# Shaping a Minibinder for a Strand Edge, a Helix and an Acidic Loop

The surface covered here is a nonpolar patch where strands meet a helix, bordered by charged and polar loops. It belongs to a pyridoxamine 5'-phosphate oxidase N-terminal domain-containing protein from the Asgard group, and the binder is a 72-residue helical minibinder. All structures and binding outcomes below are computed estimates, which only experiments could confirm.

Target sequence: MEINPEVKKRINKVLDSQSIAVLGTSNKDEPYSCLVGFAISEDLKELVFATMRQRLKYKNMIANPRVTLMIDDRDTQASDFNDTTSITIVGSAKDMTGNEREKYVSMLLQRQPALTEFVSSEDCAIMRVTVDKIYVVSEFESVVKIGV

Starting binder sequence: GMRERLRRQFEELFREKPEQVKRFVRRFFGVDPDEEFPGMSIDEMAPSLFEFLEEKMDPIELAAFMYAVRRQ

Backbone model:
């Protein structure tokens, strides 16, 4: 994956400062949005979050693995609307089970230590998103589509 | 249980960082707690605000939300 260094810098600024994303899921044209705590790999190819298997978002992802995650850095300093960056990640979610699960639990807990008590529950799914593309939008009217 | 622990953690966080909690609620839910619960002190507002957040987030989401507030 080749990414313009300045775009990568803006992506990393958002990802370093933000730990909450808006997750978009859907099933048969019925969209649903919620908040998740996430972690993402340094190469931007894999993102992980935790969810309960009994929730609508999990059922949506099992029926349709295509998801979005939106992250922005607005309100990190209230007086700086002109330097806000928004990222939309598009990818496919998979429930990680068995031996592979522990890699992604470790990845998640490095960024989300508050979730430690939840990841051992049988109801807690660890969702890996294989990143397909990243849209980056800033106040300078740049929209960059990045194939990952 | 878990709900009671999350409620106590929220109340502690809200007492410690009330303006940051309110900023996150406005940012992510488009709701101003001061308009929804006018004239209430932090302690008076906390139970109703916690119930609002419970309607919007499951326990995992709420834990991540509170951690994000503390991190900022």
């Amino acid at each position: 994956m080749e990414i313009n260094p300045e775009v990568k810098k803006r992506i990393n600024k958002v990802l370093d400062s933000q730990s909450i994303a808006v997750l978009g899921t859907s099933n048969k044209d019925e969209p649903y949005s919620c908040l998740v705590g996430f972690a993402i790999s340094e190469d931007l190819k894999e993102l992980v979050f935790a969810t309960m298997r009994q929730r609508l978002k999990y059922k949506n992802m099992i029926a349709n693995p295509r998801v979005t995650l939106m992250i922005d850095d607005r309100d990190t300093q209230a007086s700086d609307f002109n330097d806000t960056t928004s990222i939309t990640i598009v990818g496919s979610a998979k429930d990680m089970t068995g031996n592979e699960r522990e890699k992604y639990v470790s990845m998640l807990l490095q960024r989300q230590p508050a979730l430690t008590e939840f990841v051992s529950s049988e109801d807690c799914a660890i969702m890996r998103v294989t990143v397909d593309k990243i849209y980056v939008v800033s106040e300078f009217e740049s929209v960059v589509k990045i194939g990952v | 249980g878990m709900r009671e622990r999350l409620r106590r953690q929220f109340e502690e966080l809200f007492r410690e960082k009330p303006e940051q909690v309110k900023r996150f609620v406005r940012r992510f839910f488009g709701v101003d707690p001061d308009e929804e619960f006018p004239g209430m002190s932090i302690d008076e507002m906390a139970p109703s605000l916690f119930e609002f957040l419970e309607e919007k987030m499951d326990p995992i989401e709420l834990a991540a939300f509170m951690y994000a507030v503390r991190r900022q």

On the target, strand residues I20, L35, V36, A50, T51, M52 and C124 form much of the patch, and L115 and F118 on a helix complete it. Around it lie K57 and R55, the helix residues R111 and E117, and a polar loop region with Q18, D72, R74 and D75. In the starting design, binder helix 4 covered the middle of the patch, helix 2 ran from the strands to the acidic loop, and helix 1 touched the target helix.

## Where helices 2 and 4 meet the strands

Trial 1 combined F29I on binder helix 2 with E61N and F65L on helix 4. The combination ranked lower than the starting design, which stayed the current lead. F29 had packed against target L35, and I29 scarcely reached it. E61 had formed a salt bridge with K57, while N61 packed on V36 and hydrogen-bonded to the backbone of G37 and A50. L65 packed on I20. The shortened reach at position 29 may have cost more than the new contacts returned, but the mutations were not tested separately.

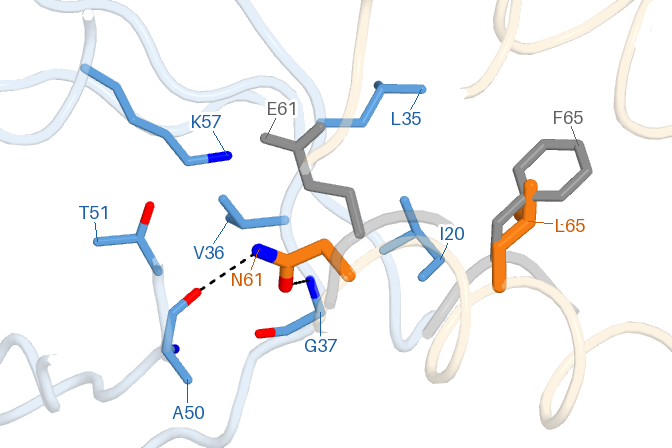
Binder mutations E61N and F65L near target residues I20, L35, V36, G37, A50, T51 and K57, with old side chains in gray, new ones in orange and the target in blue. The close-ups each come from a single predicted structure, whose polar contacts are dashed; the text goes by what most predictions agree on, which may be fewer bonds.

Trial 2 brought R27Y on helix 2 together with E61V and A64I on helix 4. It was strongly disfavored by the calculation, and the lead did not change. R27 had paired its charge with target D72 and hydrogen-bonded to Q18 and to the backbone of D72 and R74. For the variant, the model found no dependable placement, so its contacts cannot be read. One likely factor is that tyrosine has no positive charge to offer D72.

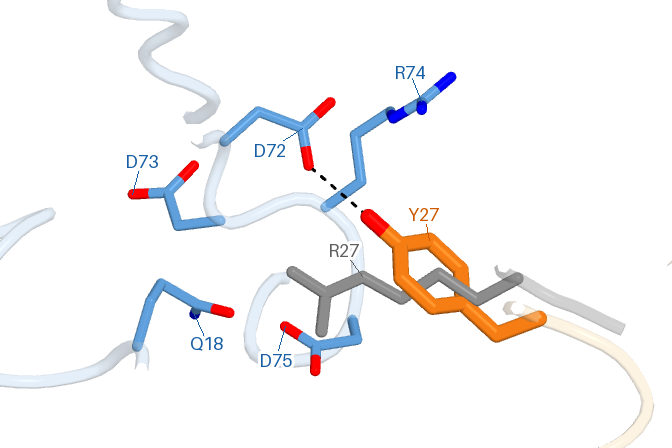
Binder mutation R27Y beside target residues Q18, D72, D73, R74 and D75.

Trial 3 paired F28Y on helix 2 with E61N on helix 4. This pair ranked higher and became the current lead. Y28 kept the packing of F28 on target I20 and L35. N61 again gave up the salt bridge with K57 for packing on V36 and hydrogen bonds to the backbone of G37 and A50, and nearby M57 now packed on L35. A neutral polar side chain probably suits this strand edge, although the gain belongs to the pair. Trial 1 had also carried E61N, so that mutation does not guarantee a better rank in every combination.

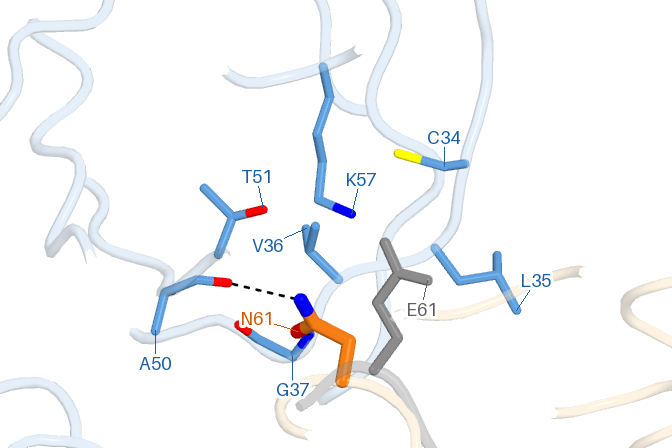
Binder mutation E61N beside target residues C34, L35, V36, G37, A50, T51 and K57.

## Helix 1 and the middle of helix 4

Trial 4 made a single mutation, R5K on helix 1. It ranked level with the lead, which was kept. R5 had formed a salt bridge with E117 on the target helix, and K5 formed one too. Since both side chains are positively charged, either appears able to fill this role.

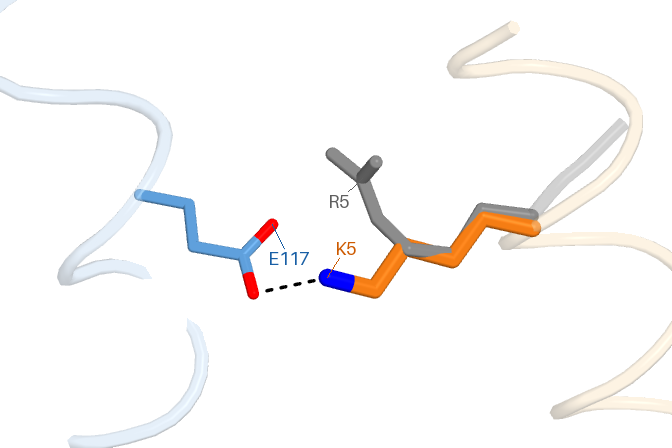
Binder mutation R5K beside target residue E117.

Trial 5 placed I60E, F65V and A68S together on helix 4. The result ranked lower, leaving the lead in place. I60 had sat among A50, T51, M52, L115, F118 and C124. E60 kept only F118 from that group as a packing partner, while adding a salt bridge with R55 and a hydrogen bond to the backbone of M52. V65 packed on I20 where F65 had packed on L35, and S68 still packed on I20, as A68 had. A charged side chain was probably a poor match for the largely nonpolar surroundings of position 60, though the three changes cannot be separated.

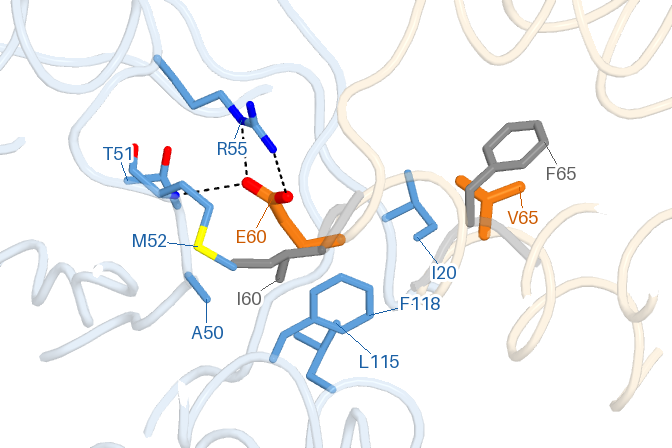
Binder mutations I60E and F65V beside target residues I20, A50, T51, M52, R55, L115 and F118.

Trial 6 joined E54Q on helix 3 to F65Y on helix 4. The calculation disfavored it by a wide margin, so the lead was retained. Position 54 only grazed target R55 both before and after. Y65 packed on I20 instead of L35, and elsewhere R27 lost its hydrogen bonds to Q18 and the backbone of D72. The added polarity of tyrosine may have been unwelcome beside these nonpolar strand residues, but E54Q was present as well.

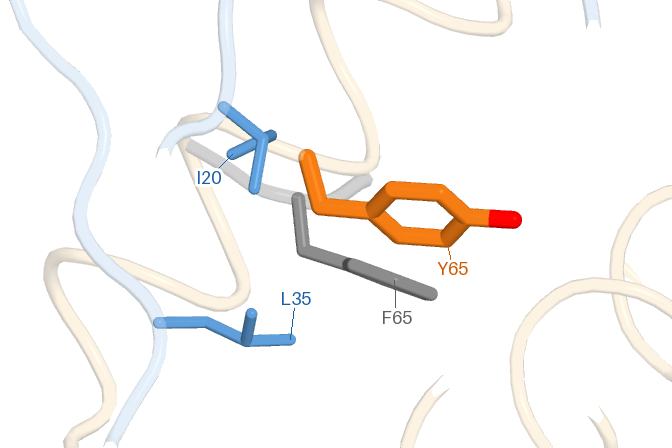
Binder mutation F65Y beside target residues I20 and L35.

## Helix 2 at the acidic loop

Trial 7 coupled R27Y on helix 2 with D58Y in the loop before helix 4. It ranked far lower, and the lead stood. R27 had held D72 through a salt bridge and also hydrogen-bonded to Q18. Y27 kept a hydrogen bond to D72 and packed on D72 and R74, but the salt bridge was gone. D58 had formed a salt bridge with K57 and a hydrogen bond to T51, whereas Y58 packed only on R55. Both mutations removed a charge that had faced its opposite on the target, which probably hurt.

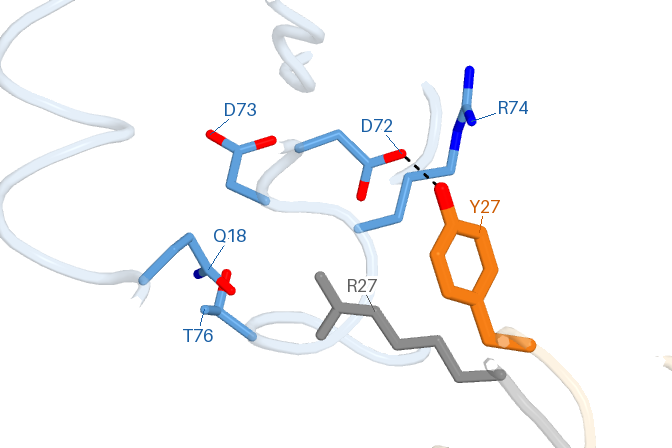
Binder mutation R27Y beside target residues Q18, D72, D73, R74 and T76.

Trial 8 united R23H and R27L on helix 2 with N61Y on helix 4. Its rank fell far below the lead, which remained in use. Before the change, R23 packed on target D75, R27 paired with D72, and N61 hydrogen-bonded to the backbone of G37 and A50. The variant could not be placed with confidence, so no new contacts can be described. Leucine's lack of charge offers one plausible reason, because it cannot replace the salt bridge with D72.

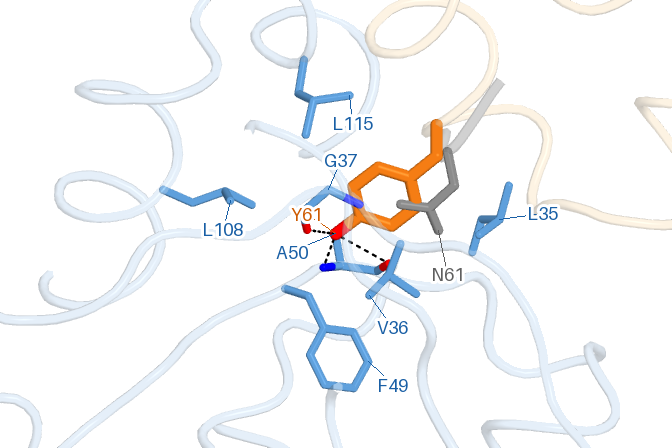
Binder mutation N61Y beside target residues L35, V36, G37, F49, A50, L108 and L115.

Trial 9 tested R27W on helix 2, M57Y in the loop and A68L on helix 4 as a set. The set was heavily disfavored by the calculation, and the lead carried on. R27 had made its usual polar contacts with Q18 and D72, M57 had packed on L35, and the small A68 had packed on I20. Again the prediction gave no trustworthy arrangement for the variant. Tryptophan is large but uncharged, so it too would leave D72 without its salt-bridge partner. The other two mutations may also have contributed.

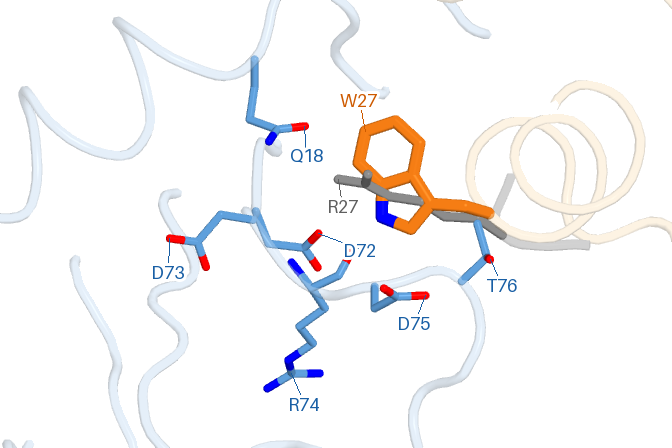
Binder mutation R27W, laid onto the earlier design's pose, beside target residues Q18, D72, D73, R74, D75 and T76.

Trial 10 set F29G on helix 2 alongside E55D on helix 3. It ranked lower, and the lead was unchanged. F29 had packed on target L35. G29 made no lasting contact with the target, and F65 lost its own packing on L35. E55 had no steady partner, and D55 came only marginally near R55. The likeliest cost was the loss of the phenylalanine side chain, since glycine has nothing with which to fill that space.

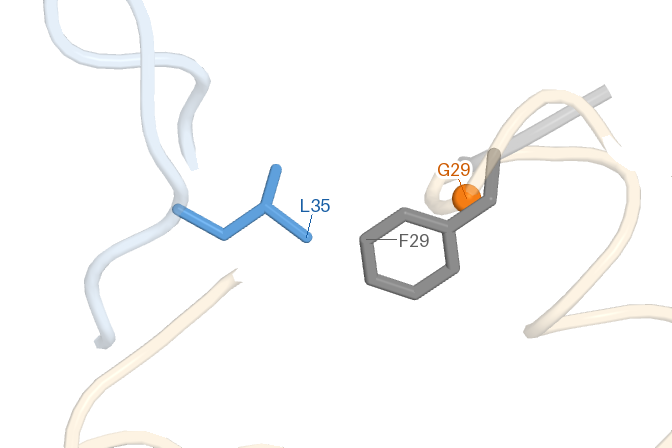
Binder mutation F29G beside target residue L35.

## Helix 4 against the target helix

Trial 11 changed one residue, A63V on helix 4. The variant and the lead ranked about equally, and the lead was kept. A63 had packed on F118, and the larger V63 reached A114 and L115 as well. At the same time, I60 no longer packed on A50 or T51, and P59 no longer packed on M52. The added nonpolar contact was perhaps offset by those losses.

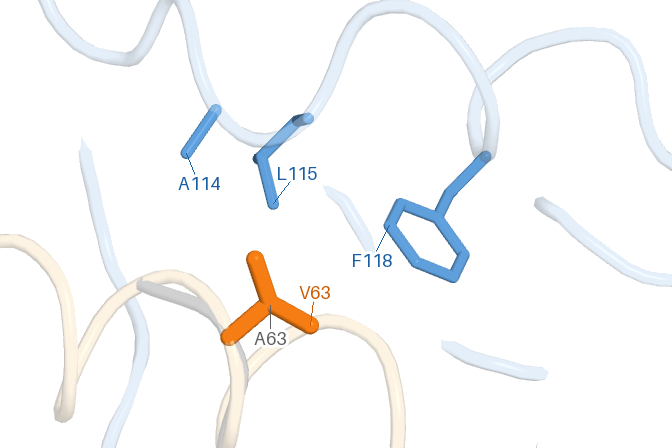
Binder mutation A63V beside target residues A114, L115 and F118.

Trial 12 also changed one residue, I60V on helix 4. It was favored by the calculation and became the current lead. V60 still packed on A50, T51, M52, L115 and F118, but no longer on C124, and P59 lost its packing on M52. Because the mutation stood alone, the improvement can be credited to it. The contacts do not show why it helped: valine is smaller than isoleucine and touched slightly less of the target.

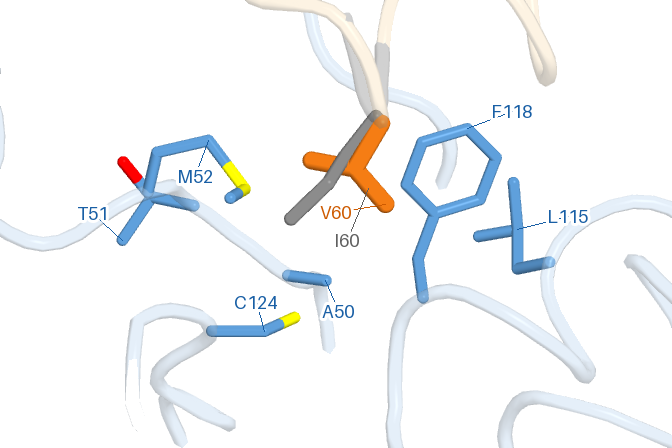
Binder mutation I60V beside target residues A50, T51, M52, L115, F118 and C124.

## The far end of helix 4

Trial 13 combined R23Q on helix 2 with A64V and R71Q on helix 4. It ranked far lower, and the lead held. R23 had hydrogen-bonded to the backbone of D75, a contact that Q23 did not keep. A64 had made only light contact, while V64 packed on I20, G37, Q112 and L115. Q71 removed a positive charge from near target R111. Elsewhere, N61 lost its hydrogen bond to the backbone of A50, and M57 lost its packing on L35. The bulkier valine may have disturbed its neighbors, but the set does not show which mutation was responsible.

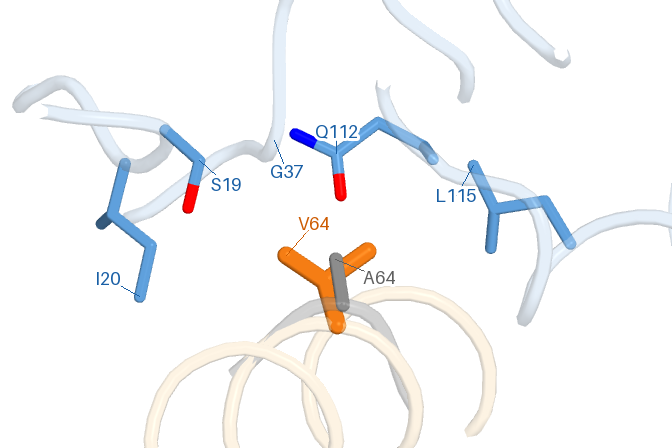
Binder mutation A64V beside target residues S19, I20, G37, Q112 and L115.

Trial 14 introduced R27K on helix 2 with Y67Q and R71Y on helix 4. This combination ranked higher and took over as the current lead. K27 preserved the salt bridge with D72 and the hydrogen bonds to Q18 and the backbone of D72. Y67 had packed on P113 and A114. Q67 kept that packing and added hydrogen bonds to Q112 and to the backbone of R111 and A114. Y71 made no steady contact, but it removed the like charge near R111, and Q72 now reached S17 and Q18. Glutamine's polarity probably suited the polar groups around position 67, though the three mutations share the credit.

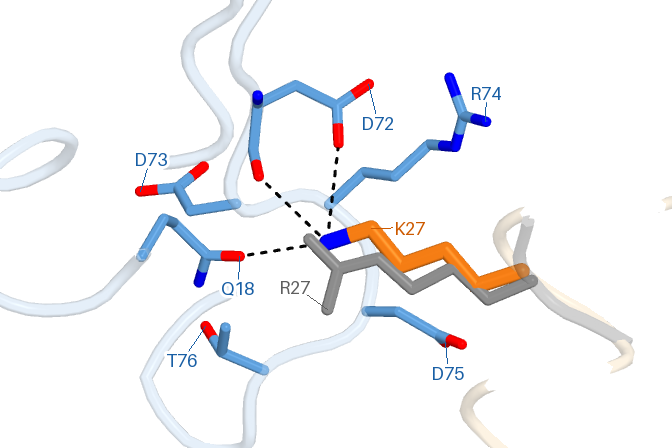
Binder mutation R27K beside target residues Q18, D72, D73, R74, D75 and T76.

## Position 61 at the strand edge

Trial 15 made N61M on helix 4 by itself. It ranked lower, so the lead was not replaced. N61 had packed on V36 and hydrogen-bonded to the backbone of G37 and A50. M61 packed more broadly, on I20, L35 and V36, but lost both hydrogen bonds. D58 also lost its hydrogen bond to T51. Methionine cannot stand in for asparagine's polar group, and this probably outweighed the extra nonpolar contact.

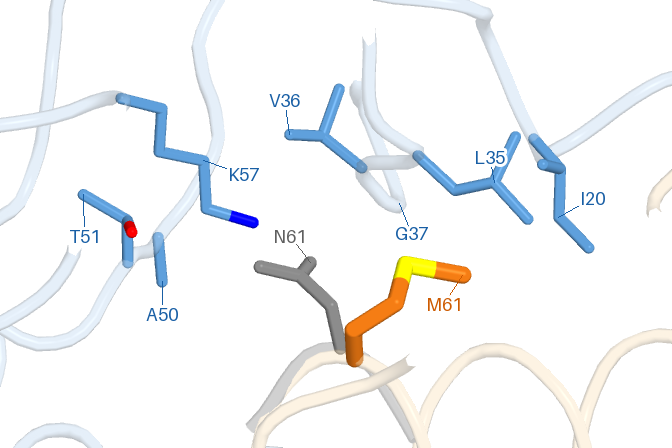
Binder mutation N61M beside target residues I20, L35, V36, G37, A50, T51 and K57.

Trial 16 grouped V60M, N61L and A63W on helix 4. The calculation placed it far below the lead, which was retained. M60 kept the packing of V60 and regained C124. L61 packed on I20, L35 and V36 but lost the hydrogen bonds to the backbone of G37 and A50. W63 added A114 to the existing contact with F118, while L6 lost F118 and F65 lost L35. Three larger nonpolar side chains may have crowded this face, and their separate effects are unknown.

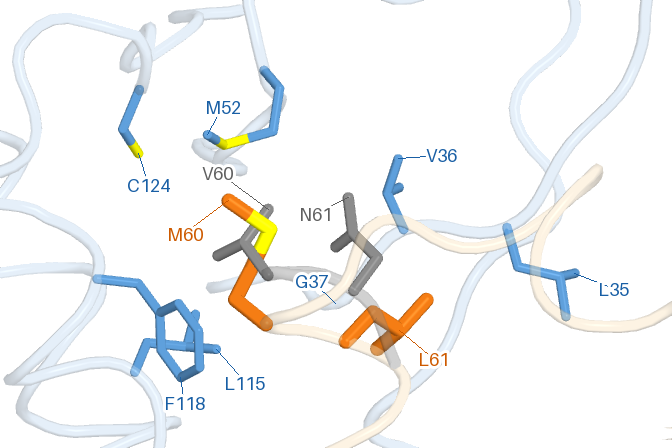
Binder mutations V60M and N61L beside target residues L35, V36, G37, M52, L115, F118 and C124.

Trial 17 put M2Y on helix 1 with N61Y on helix 4. It ranked far lower, and the lead was not displaced. Y2 packed on F118, just as M2 had. Y61 packed on L35, V36, T51 and K57 and hydrogen-bonded to T51, but the hydrogen bonds to the backbone of G37 and A50 disappeared. M57 also lost L35, and D58 lost its hydrogen bonds to T51 and the backbone of M52. Tyrosine is much larger than asparagine, so it may have disturbed these neighbors, although M2Y cannot be excluded as a contributor.

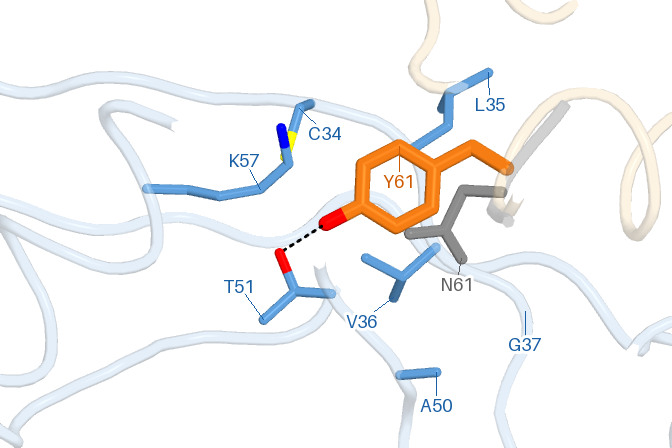
Binder mutation N61Y beside target residues C34, L35, V36, G37, A50, T51 and K57.

The design from trial 14 was therefore the best overall, and it ranked far higher than the starting design. It carries R27K, F28Y, I60V, E61N, Y67Q and R71Y.

Final binder sequence: GMRERLRRQFEELFREKPEQVKRFVRKYFGVDPDEEFPGMSIDEMAPSLFEFLEEKMDPVNLAAFMQAVRYQ

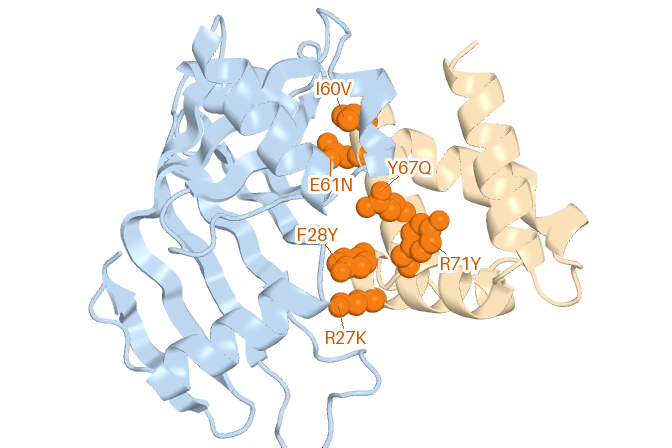
The whole final complex, with the target in pale blue, the binder in pale orange and the side chains that differ from the start as orange spheres.

## What this target wants from a binder

The predictions favor a nonpolar center with selected polar contacts around it. Position 60 faces A50, T51, M52, L115 and F118, and valine there has the clearest support because I60V was tested alone. Glutamate and methionine at that position appeared only in lower-ranked combinations.

At position 61, the predictions favor a side chain that can hydrogen-bond to the backbone of G37 and A50. Asparagine did so, and its replacement by methionine alone ranked lower. Leucine, valine and tyrosine also fared badly there, always with other mutations. More packing did not make up for the lost hydrogen bonds.

Position 27 calls for a positive charge facing D72. Lysine was part of a favored combination, while tyrosine, leucine and tryptophan all sat in strongly disfavored ones. At position 5, arginine and lysine were predicted to be interchangeable opposite E117.

Phenylalanine is the safer choice at positions 29 and 65, near L35, since every set that replaced either one ranked lower. Tyrosine at 28 and glutamine at 67 belonged to favored sets, so their individual value remains open. Position 63 tolerated valine.

The choices to avoid are an uncharged residue at 27, a charged one at 60, and a larger side chain at 61 that gives up the backbone hydrogen bonds. The advice on 27 and 60 is more tentative, because those losing mutations never appeared alone.